A binder for this site on the ATP synthase epsilon chain from Actinomycetes has to cover nonpolar side chains displayed on β-strands while accommodating the acidic and polar residues around them. Burying the first kind is generally rewarding, but taking water away from the second is costly unless a partner is supplied. The binder here is a nanobody (VHH). All structures and binding effects below are inferred by computation, and none has been observed in an experiment.

Target sequence: MSSLEVTFVTADRTVWTGRARQVVVPAVDGSMGILPQMQPTLAILGDGLVRIICEEEGVRELSVRGGFVSVDSDVVVIGVDDADHDDEVAKESLTGSAI

Starting nanobody: DVQLVESGGGLVQAGGSLRLSCAASGFTDDRLFSYWGRQAPGKGREWVSGILGDYPQTAYAKSVKGRFTISRDNAKNTLYLQMNNLKPEDTALYYCARITKEDGPKLYWGQGTQVTVSS

Computed backbone of the complex, before any changes:
Amino acid sequence: MSSLEVTFVTADRTVWTGRARQVVVPAVDGSMGILPQMQPTLAILGDGLVRIICEEEGVRELSVRGGFVSVDSDVVVIGVDDADHDDEVAKESLTGSAI
Amino acid sequence: DVQLVESGGGLVQAGGSLRLSCAASGFTDDRLFSYWGRQAPGKGREWVSGILGDYPQTAYAKSVKGRFTISRDNAKNTLYLQMNNLKPEDTALYYCARITKEDGPKLYWGQGTQVTVSS
């Protein structure tokens, strides 16, 4: 059916883009699931894991310490202020990756 | 071309107020999200407050909620941050950023304006 266009950004660049069926984020007041056709939403991220459930197969997990997520028209933008976290997401290592 | 320019920073005593402005030029009005971040000396950057592009939804970091107010003036293409009851720990370089829709989301940011809060 519909899918999300997910973009992960830092203060200085777009780190990753891809398609997902669902994104789960650690909002400051609890875990929040993001699905296609969700109303425009803005949330602050706490500490925890961002989970990106990819359209085909697999789940990507990214550790964040604060940041934001915005959702509008099935476009999800996840941003953090710490470039080190974003660089590790871009590398996509599943075995030794630190987020 | 496109540009974000912050202003309104300065030196202020604890308990005081400042209003930051972020003037945007060269952009089309297709923003997804606008926000203020800050970086204190010797610390990483942190998210302060944001506002959705076409909607009134705002969000604030816990450390500033109730003291800071984000707003915008679309006619002037300007983003504001009203900072009240300032504390020494608010001392930082404050920068604005904008994410646009164009060919996929793109991030733009300004050079920042220094805010220094003396005790």
């Amino acid at each position: 059916m519909s899918s999300l266009e997910v973009t992960f950004v830092t203060a200085d660049r777009t780190v990753w883009t891809g398609r997902a069926r669902q994104v789960v984020v650690p909002a400051v007041d609890g875990s929040m699931g993001i699905l296609p056709q969700m109303q425009p939403t803005l949330a602050i991220l706490g500490d925890g894991l961002v989970r990106i459930i990819c359209e085909e197969e697999g789940v990507r997990e990214l550790s964040v310490r604060g940041g934001f997520v915005s959702v509008d028209s099935d476009v999800v933008v996840i941003g953090v202020d710490d470039a080190d976290h974003d660089d590790e997401v871009a590398k996509e290592s599943l075995t030794g990756s630190a987020i | 071309d496109v540009q974000l320019v912050e202003s309104g920073g300065g030196l202020v005593q604890a308990g005081g107020s400042l209003r930051l402005s972020c003037a945007a030029s060269g952009f089309t009005d297709d923003r997804l999200f606008s926000y203020w971040g800050r970086q204190a000396p010797g610390k990483g950057r942190e998210w302060v407050s944001g506002i959705l592009g076409d909607y009134p939804q705002t969000a604030y970091a816990k450390s500033v909620k109730g003291r800071f107010t984000i707003s915008r003036d679309n006619a002037k293409n300007t983003l504001y941050l009203q900072m009240n009851n300032l504390k020494p720990e608010d001392t930082a370089l404050y920068y604005c950023a904008r994410i646009t829709k164009e060919d996929g989301p793109k991030l733009y940011w300004g050079q920042g304006t220094q805010v220094t809060v003396s005790s």

Residues are numbered sequentially along each chain, without an antibody numbering scheme. Every substitution is in the nanobody, and each step is made on and compared with the working design, the best one so far.

## Step 1: G50→W + A59→F

In CDR2, G50 just grazes target L42, and A59 rests against target L42 and I44. With both made aromatic, the nanobody is predicted to bind worse. It cannot be placed reliably on the target, so its contacts are unknown. Two large rings may simply not fit where small residues sat. The starting sequence remains the working design.

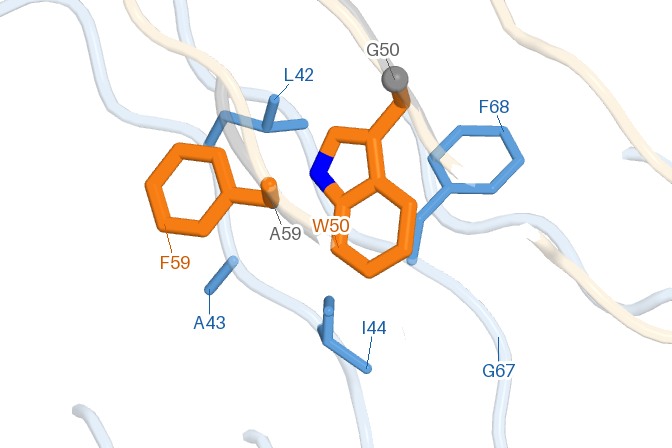
G50→W + A59→F laid onto the earlier design's pose near target L42, I44 and F68, with old side chains gray, new ones orange and target residues blue. The close-ups each come from a single predicted structure, whose polar contacts are dashed; a bond that most other predictions lack is treated as absent in the text.

## Step 2: L107→I

L107 in CDR3 lies against target A11. Exchanging it for its isomer leaves predicted binding about the same. I107 meets target V9 instead, while binder Q57 and W109 pick up target L42 and R13, respectively. Binder D54 also ceases to sit near the like-charged target D72. The rearrangement seems to be an even trade, and it is not kept.

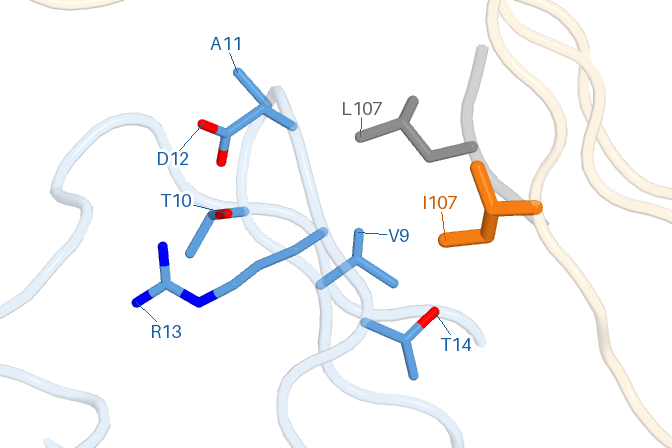
L107→I beside the target stretch from V9 to T14.

## Step 3: L32→K + Q57→M

L32 in CDR1 contacts target V75, and Q57 in CDR2 lightly brushes target P40 and L42. Predicted binding is essentially unchanged. M57 settles against target P40, T41 and L42, whereas K32 gives up V75 and hardly reaches target D72. Binder D54 is again clear of D72. A nonpolar gain may offset a nonpolar loss, and neither substitution is retained.

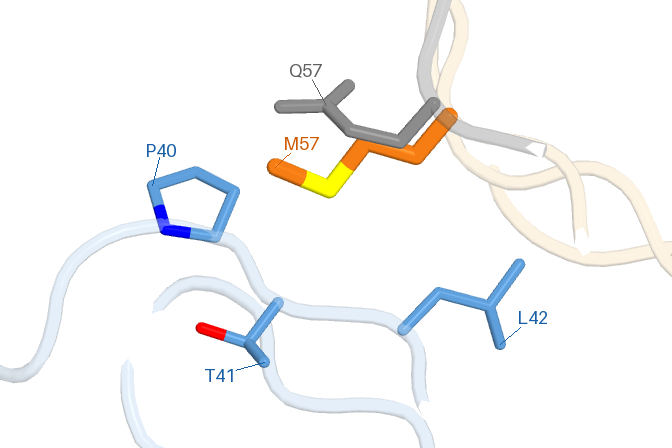
Q57→M with target P40, T41 and L42.

## Step 4: G50→F + L107→N

This pair adds a ring at G50, which skims target L42, and puts an amide in place of L107, which touches target A11. It is computed to be unfavorable and is dropped. No dependable model of the complex emerges. Crowding at position 50 would agree with step 1, although losing the nonpolar leucine could also contribute.

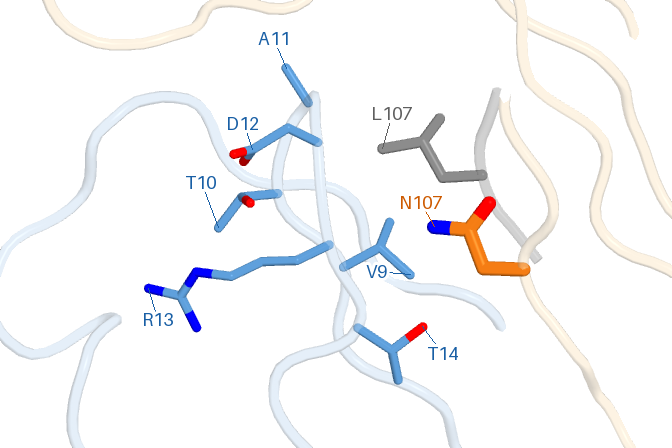
L107→N alongside target residues V9 to T14.

## Step 5: Y35→P

The ring of Y35 in CDR1 leans on target F68. With proline there, predicted binding is about level. P35 has no lasting contact with the target, and binder D54 once more leaves the vicinity of target D72. The tyrosine appears dispensable in this background, or its loss is balanced by reduced repulsion. The working design keeps Y35.

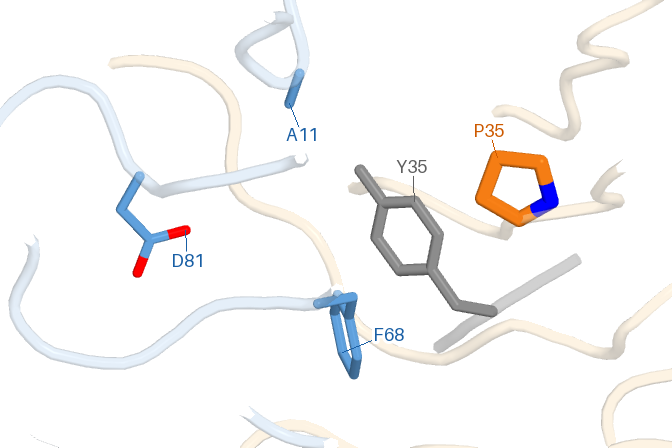
Y35→P near target A11, F68 and D81.

## Step 6: D29→G + P105→V

D29 in CDR1 has no persistent target contact, while P105 in CDR3 sits against target T7. The variant is predicted to bind better and becomes the working design.

V105 still touches T7, and G29 stays off the target. Elsewhere, binder K101 forms a salt bridge with target E5, binder L52 loses target L42, and binder D54 is no longer close to target D72. That last change brought no net gain in earlier steps, so the salt bridge is the likelier explanation. Removing proline may let CDR3 position its lysine, and removing a negative charge may suit an acidic target, but the two effects cannot be separated.

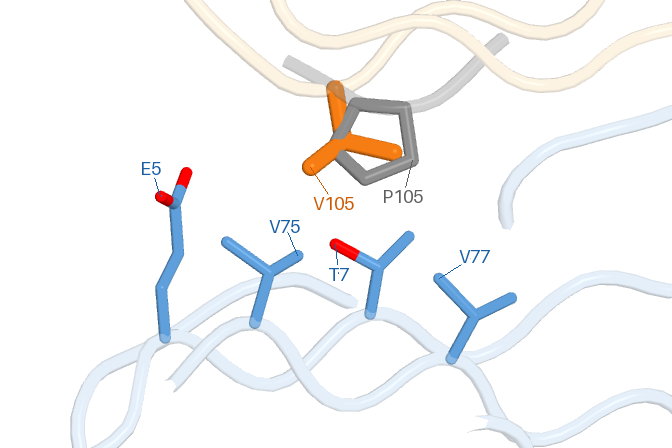
P105→V among target E5, T7, V75 and V77.

## Step 7: G50→W

G50, still in glancing contact with target L42, now becomes tryptophan with no accompanying substitution. Predicted binding is reduced. W50 reaches target I44 and F68, and binder W47 gains target T10, A11 and G79. However, the backbone hydrogen bond between W47 and target D81 disappears, as does the bond from binder Q57 to the backbone of target P40. The indole probably wedges the surfaces into a poorer arrangement despite the added contacts, so glycine stays.

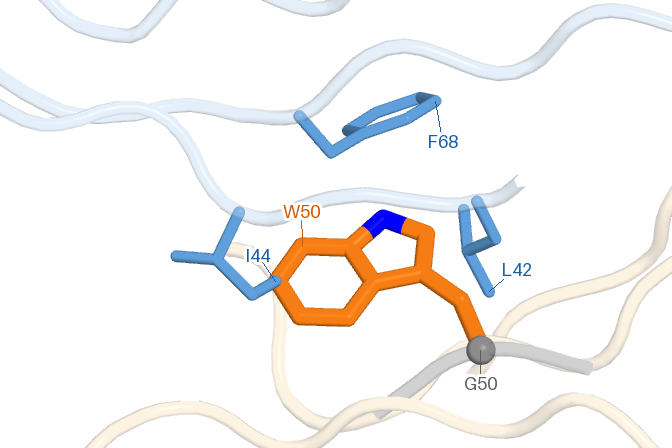
G50→W facing target L42, I44 and F68.

## Step 8: F33→Y + Y35→R

In CDR1, F33 covers target L42, F68 and S70, while Y35 at this stage only brushes target T10 and A11. This variant is predicted to bind far worse and is discarded. Its position on the target is too uncertain to assign contacts. Bringing a hydroxyl and a charge toward a largely nonpolar patch could be costly, and either or both may be responsible.

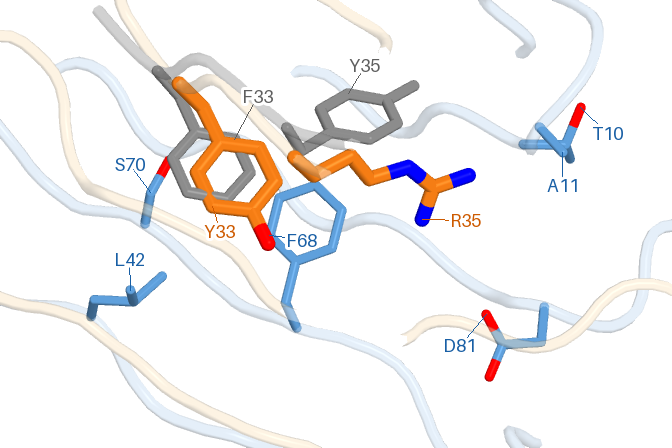
F33→Y + Y35→R with target T10, A11, L42, F68 and S70.

## Step 9: Q57→I + I99→L

Q57 hydrogen-bonds to the backbone of target P40, and I99 in CDR3 touches target V77. The pair makes no appreciable difference to predicted binding. I57 trades the hydrogen bond for nonpolar contact with P40, L99 reaches target F68 as well as V77, and binder Y55 gains a hydrogen bond to target D72. Gains and losses apparently cancel, and the working design stands.

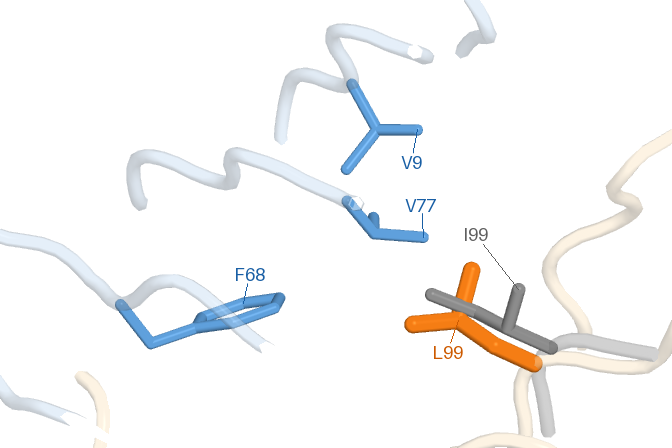
I99→L near target V9, F68 and V77.

## Step 10: Q57→I

Here only Q57, the partner of the target P40 backbone, is replaced. Again predicted binding is practically unchanged. I57 lies against target P40 and L42, and the bond between binder Y55 and target D72 reappears, perhaps compensating for the one lost. Comparison with step 9 suggests that I99→L has little effect in this background. Q57 is retained.

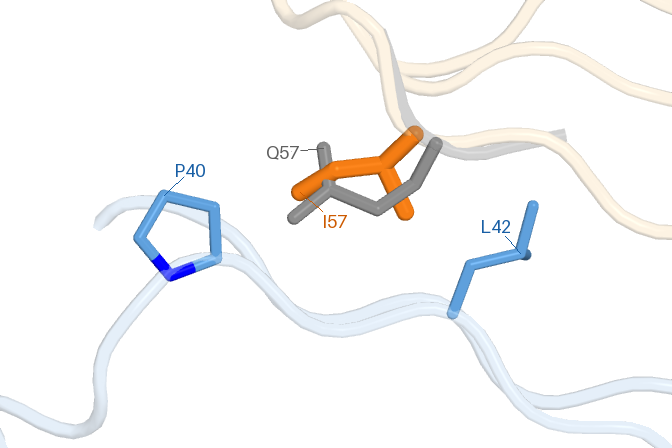
Q57→I next to target P40 and L42.

## Step 11: L32→V + G50→Y

Both old residues make only marginal contact, L32 with target V75 and G50 with target L42. The combination is computed to be unfavorable and is set aside. V32 engages V75 more fully and Y50 spreads over target L42, I44 and F68, but binder W47 loses its backbone hydrogen bond to target D81. The resemblance to step 7 points to bulk at position 50, though a cost from V32 is not excluded.

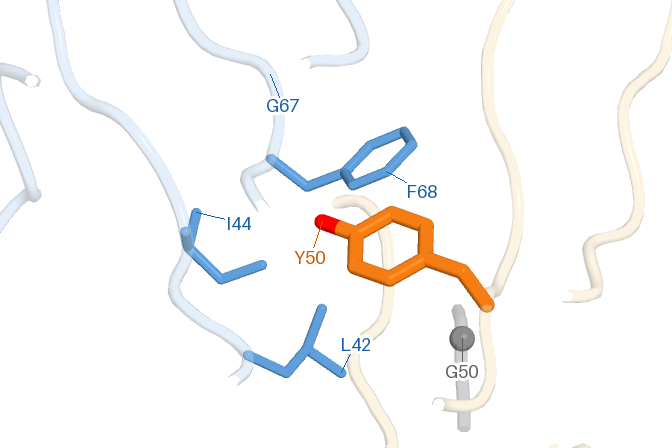
G50→Y with target L42, I44, G67 and F68.

## Step 12: S34→D + D54→R

Neither S34 in CDR1 nor D54 in CDR2 holds a steady contact, although D54 lay near target D72 in the starting design. Predicted binding is improved, and both substitutions are carried forward.

R54 forms a salt bridge with D72 and a hydrogen bond to target S73, and binder L52 regains target L42. D34 does not engage the target. A long, positive side chain facing an acidic residue is the most plausible source of the gain, but an indirect contribution from D34 remains possible.

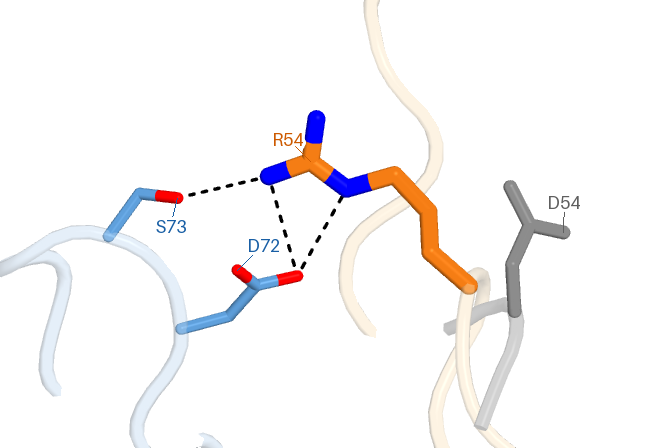
D54→R beside target D72 and S73.

## Step 13: I99→L

I99, which rests on target V77, is changed to leucine alone in the new working design. The result is predicted to bind worse, and isoleucine stays. L99 still touches V77, so the contacts do not explain the drop. Because the same substitution was tolerated in step 9, its effect seems to depend on the surrounding sequence.

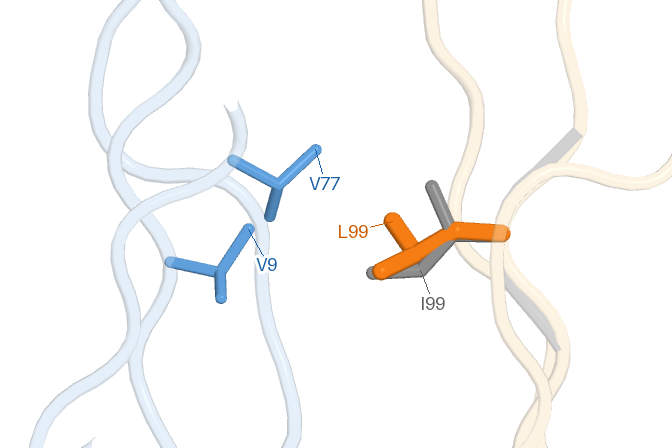
I99→L with target V9 and V77.

## Step 14: Y55→G + Q57→I

Y55 in CDR2 lies across target P40 and D72, and Q57 bonds to the P40 backbone. Replacing both reduces predicted binding, and neither change is kept. G55 loses hold of the target, while I57 offers P40 only nonpolar contact. Farther away, binder I99 gains target F68 and binder V105 gains a backbone hydrogen bond with target T14, but binder R45 and L107 lose target D12 and R13, respectively. Since Q57→I was neutral earlier, the missing tyrosine is the main suspect, particularly as it may have been compensating then.

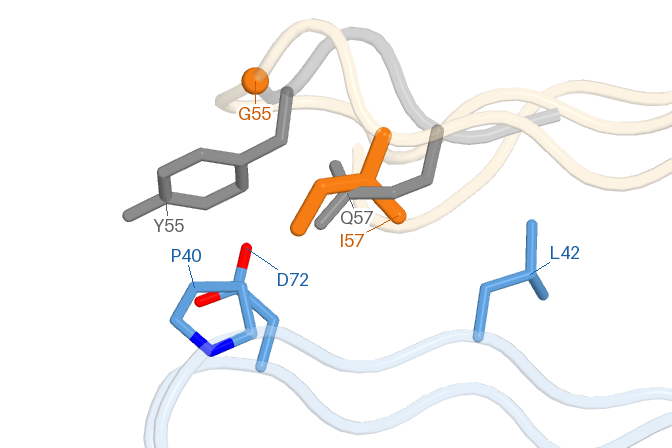
Y55→G + Q57→I around target P40, L42 and D72.

## Step 15: F33→Y + L107→R

F33 contacts target L42, F68 and S70, and L107 now lies along target D12 and R13. The pair is computed to be strongly unfavorable and is rejected. Y33 keeps the same neighbors, while R107 touches target V9 and R13 and hydrogen-bonds to the backbone of target T10 and R13. Binder W47 exchanges target I44 for A11.

These contacts do not account for so large a loss. As in step 8, burial of an unpaired hydroxyl at position 33 is a candidate, but both variants also introduce an arginine that could carry its own penalty.

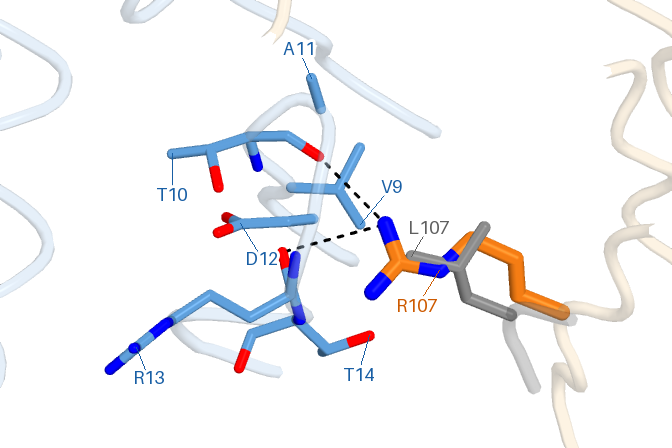
L107→R along target V9 to T14, including T10 and R13.

## Step 16: R54→A + Y55→L

R54 pairs with target D72 and hydrogen-bonds to target S73, while Y55 touches target P40 and D72. With alanine and leucine in their places, the nanobody is predicted to bind worse. A54 scarcely reaches D72, and L55 keeps only P40. Binder Q57 also loses its bond to P40, and binder R45 its contact with target D12. The loss fits a role for the salt bridge, though Y55→L may share the blame. R54 and Y55 remain.

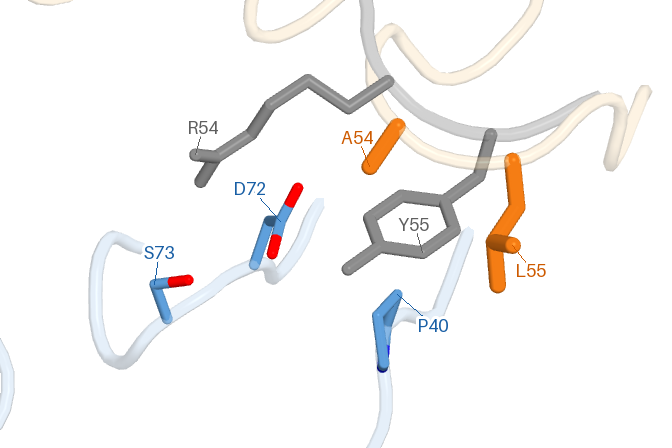
R54→A + Y55→L near target P40, D72 and S73.

## Step 17: F33→G

This substitution removes the whole side chain that covers target L42, F68 and S70. It is computed to be favorable and joins the working design.

G33 makes no stable contact, but other binder residues shift. W47 trades target I44 for G79, L107 trades target R13 for V9, and W109 gains a hydrogen bond to the backbone of target A11. The ring may have kept the rest of the nanobody from seating well, which would also fit the poor results with the larger tyrosine. A residue can touch the target extensively without helping predicted binding.

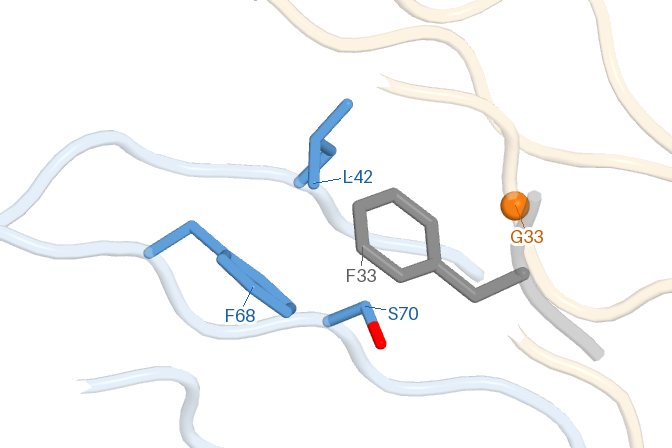
F33→G opposite target L42, F68 and S70.

## Step 18: Y35→R + Y55→L

Y35 now rests on target L42 and F68, and Y55 on target P40 and D72. Predicted binding is reduced, so both tyrosines stay. R35 touches the same nonpolar pair, and L55 holds P40 but loses D72. A charge against hydrophobic side chains and thinner coverage by CDR2 are both plausible costs, and this step does not distinguish them.

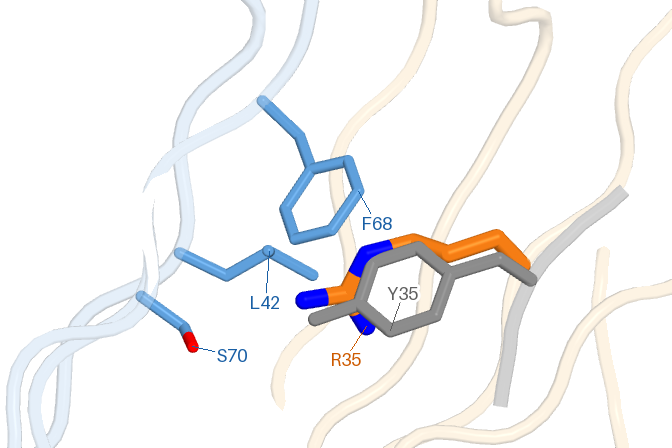
Y35→R with target L42, F68 and S70.

## The resulting design

The best design overall comes from step 17 and carries D29→G + F33→G + S34→D + D54→R + P105→V. It is predicted to bind far better than the starting nanobody, and its interface is modelled with moderate confidence.

Final nanobody: DVQLVESGGGLVQAGGSLRLSCAASGFTGDRLGDYWGRQAPGKGREWVSGILGRYPQTAYAKSVKGRFTISRDNAKNTLYLQMNNLKPEDTALYYCARITKEDGVKLYWGQGTQVTVSS

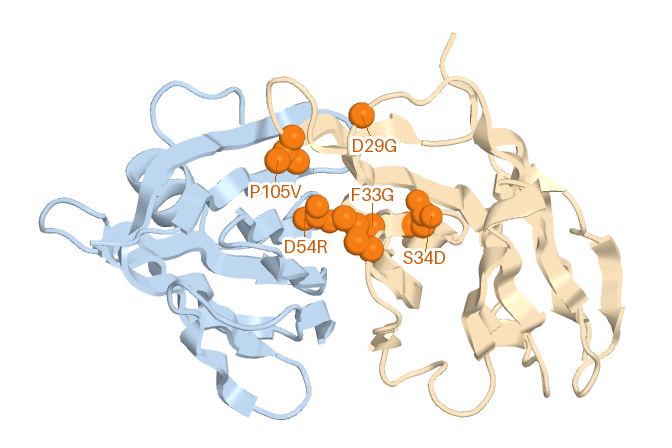
The whole final complex, with the target pale blue, the nanobody pale orange and side chains that differ from the start as orange spheres.

## What this target wants from a binder

The predictions favor nonpolar coverage of the target's strands. Binder Y35 and W47 bring aromatic rings to target F68, binder L52 and A59 cover target L42 and its neighbors, and the aliphatic I99, V105 and L107 of CDR3 meet target V77, T7 and V9. Framework residues take part too, with R45 and W109 at target A11.

Around this core, the favored designs pair positive side chains with the target's acids, binder R54 with D72 and binder K101 with E5, although both bridges arose in double substitutions. Binder Q57 and W109 hydrogen-bond to the target backbone, and position 57 can also accept a nonpolar side chain. Y55 looks worth keeping, though it was never changed alone, and isoleucine is the safer choice at position 99.

The predictions argue most clearly against excess bulk facing target L42 and F68, since glycine is preferred to the aromatic residues tried at binder positions 33 and 50. With less certainty, because these changes came only in pairs, they also advise against tyrosine at 33, arginine at 35 and polar or charged residues at 107.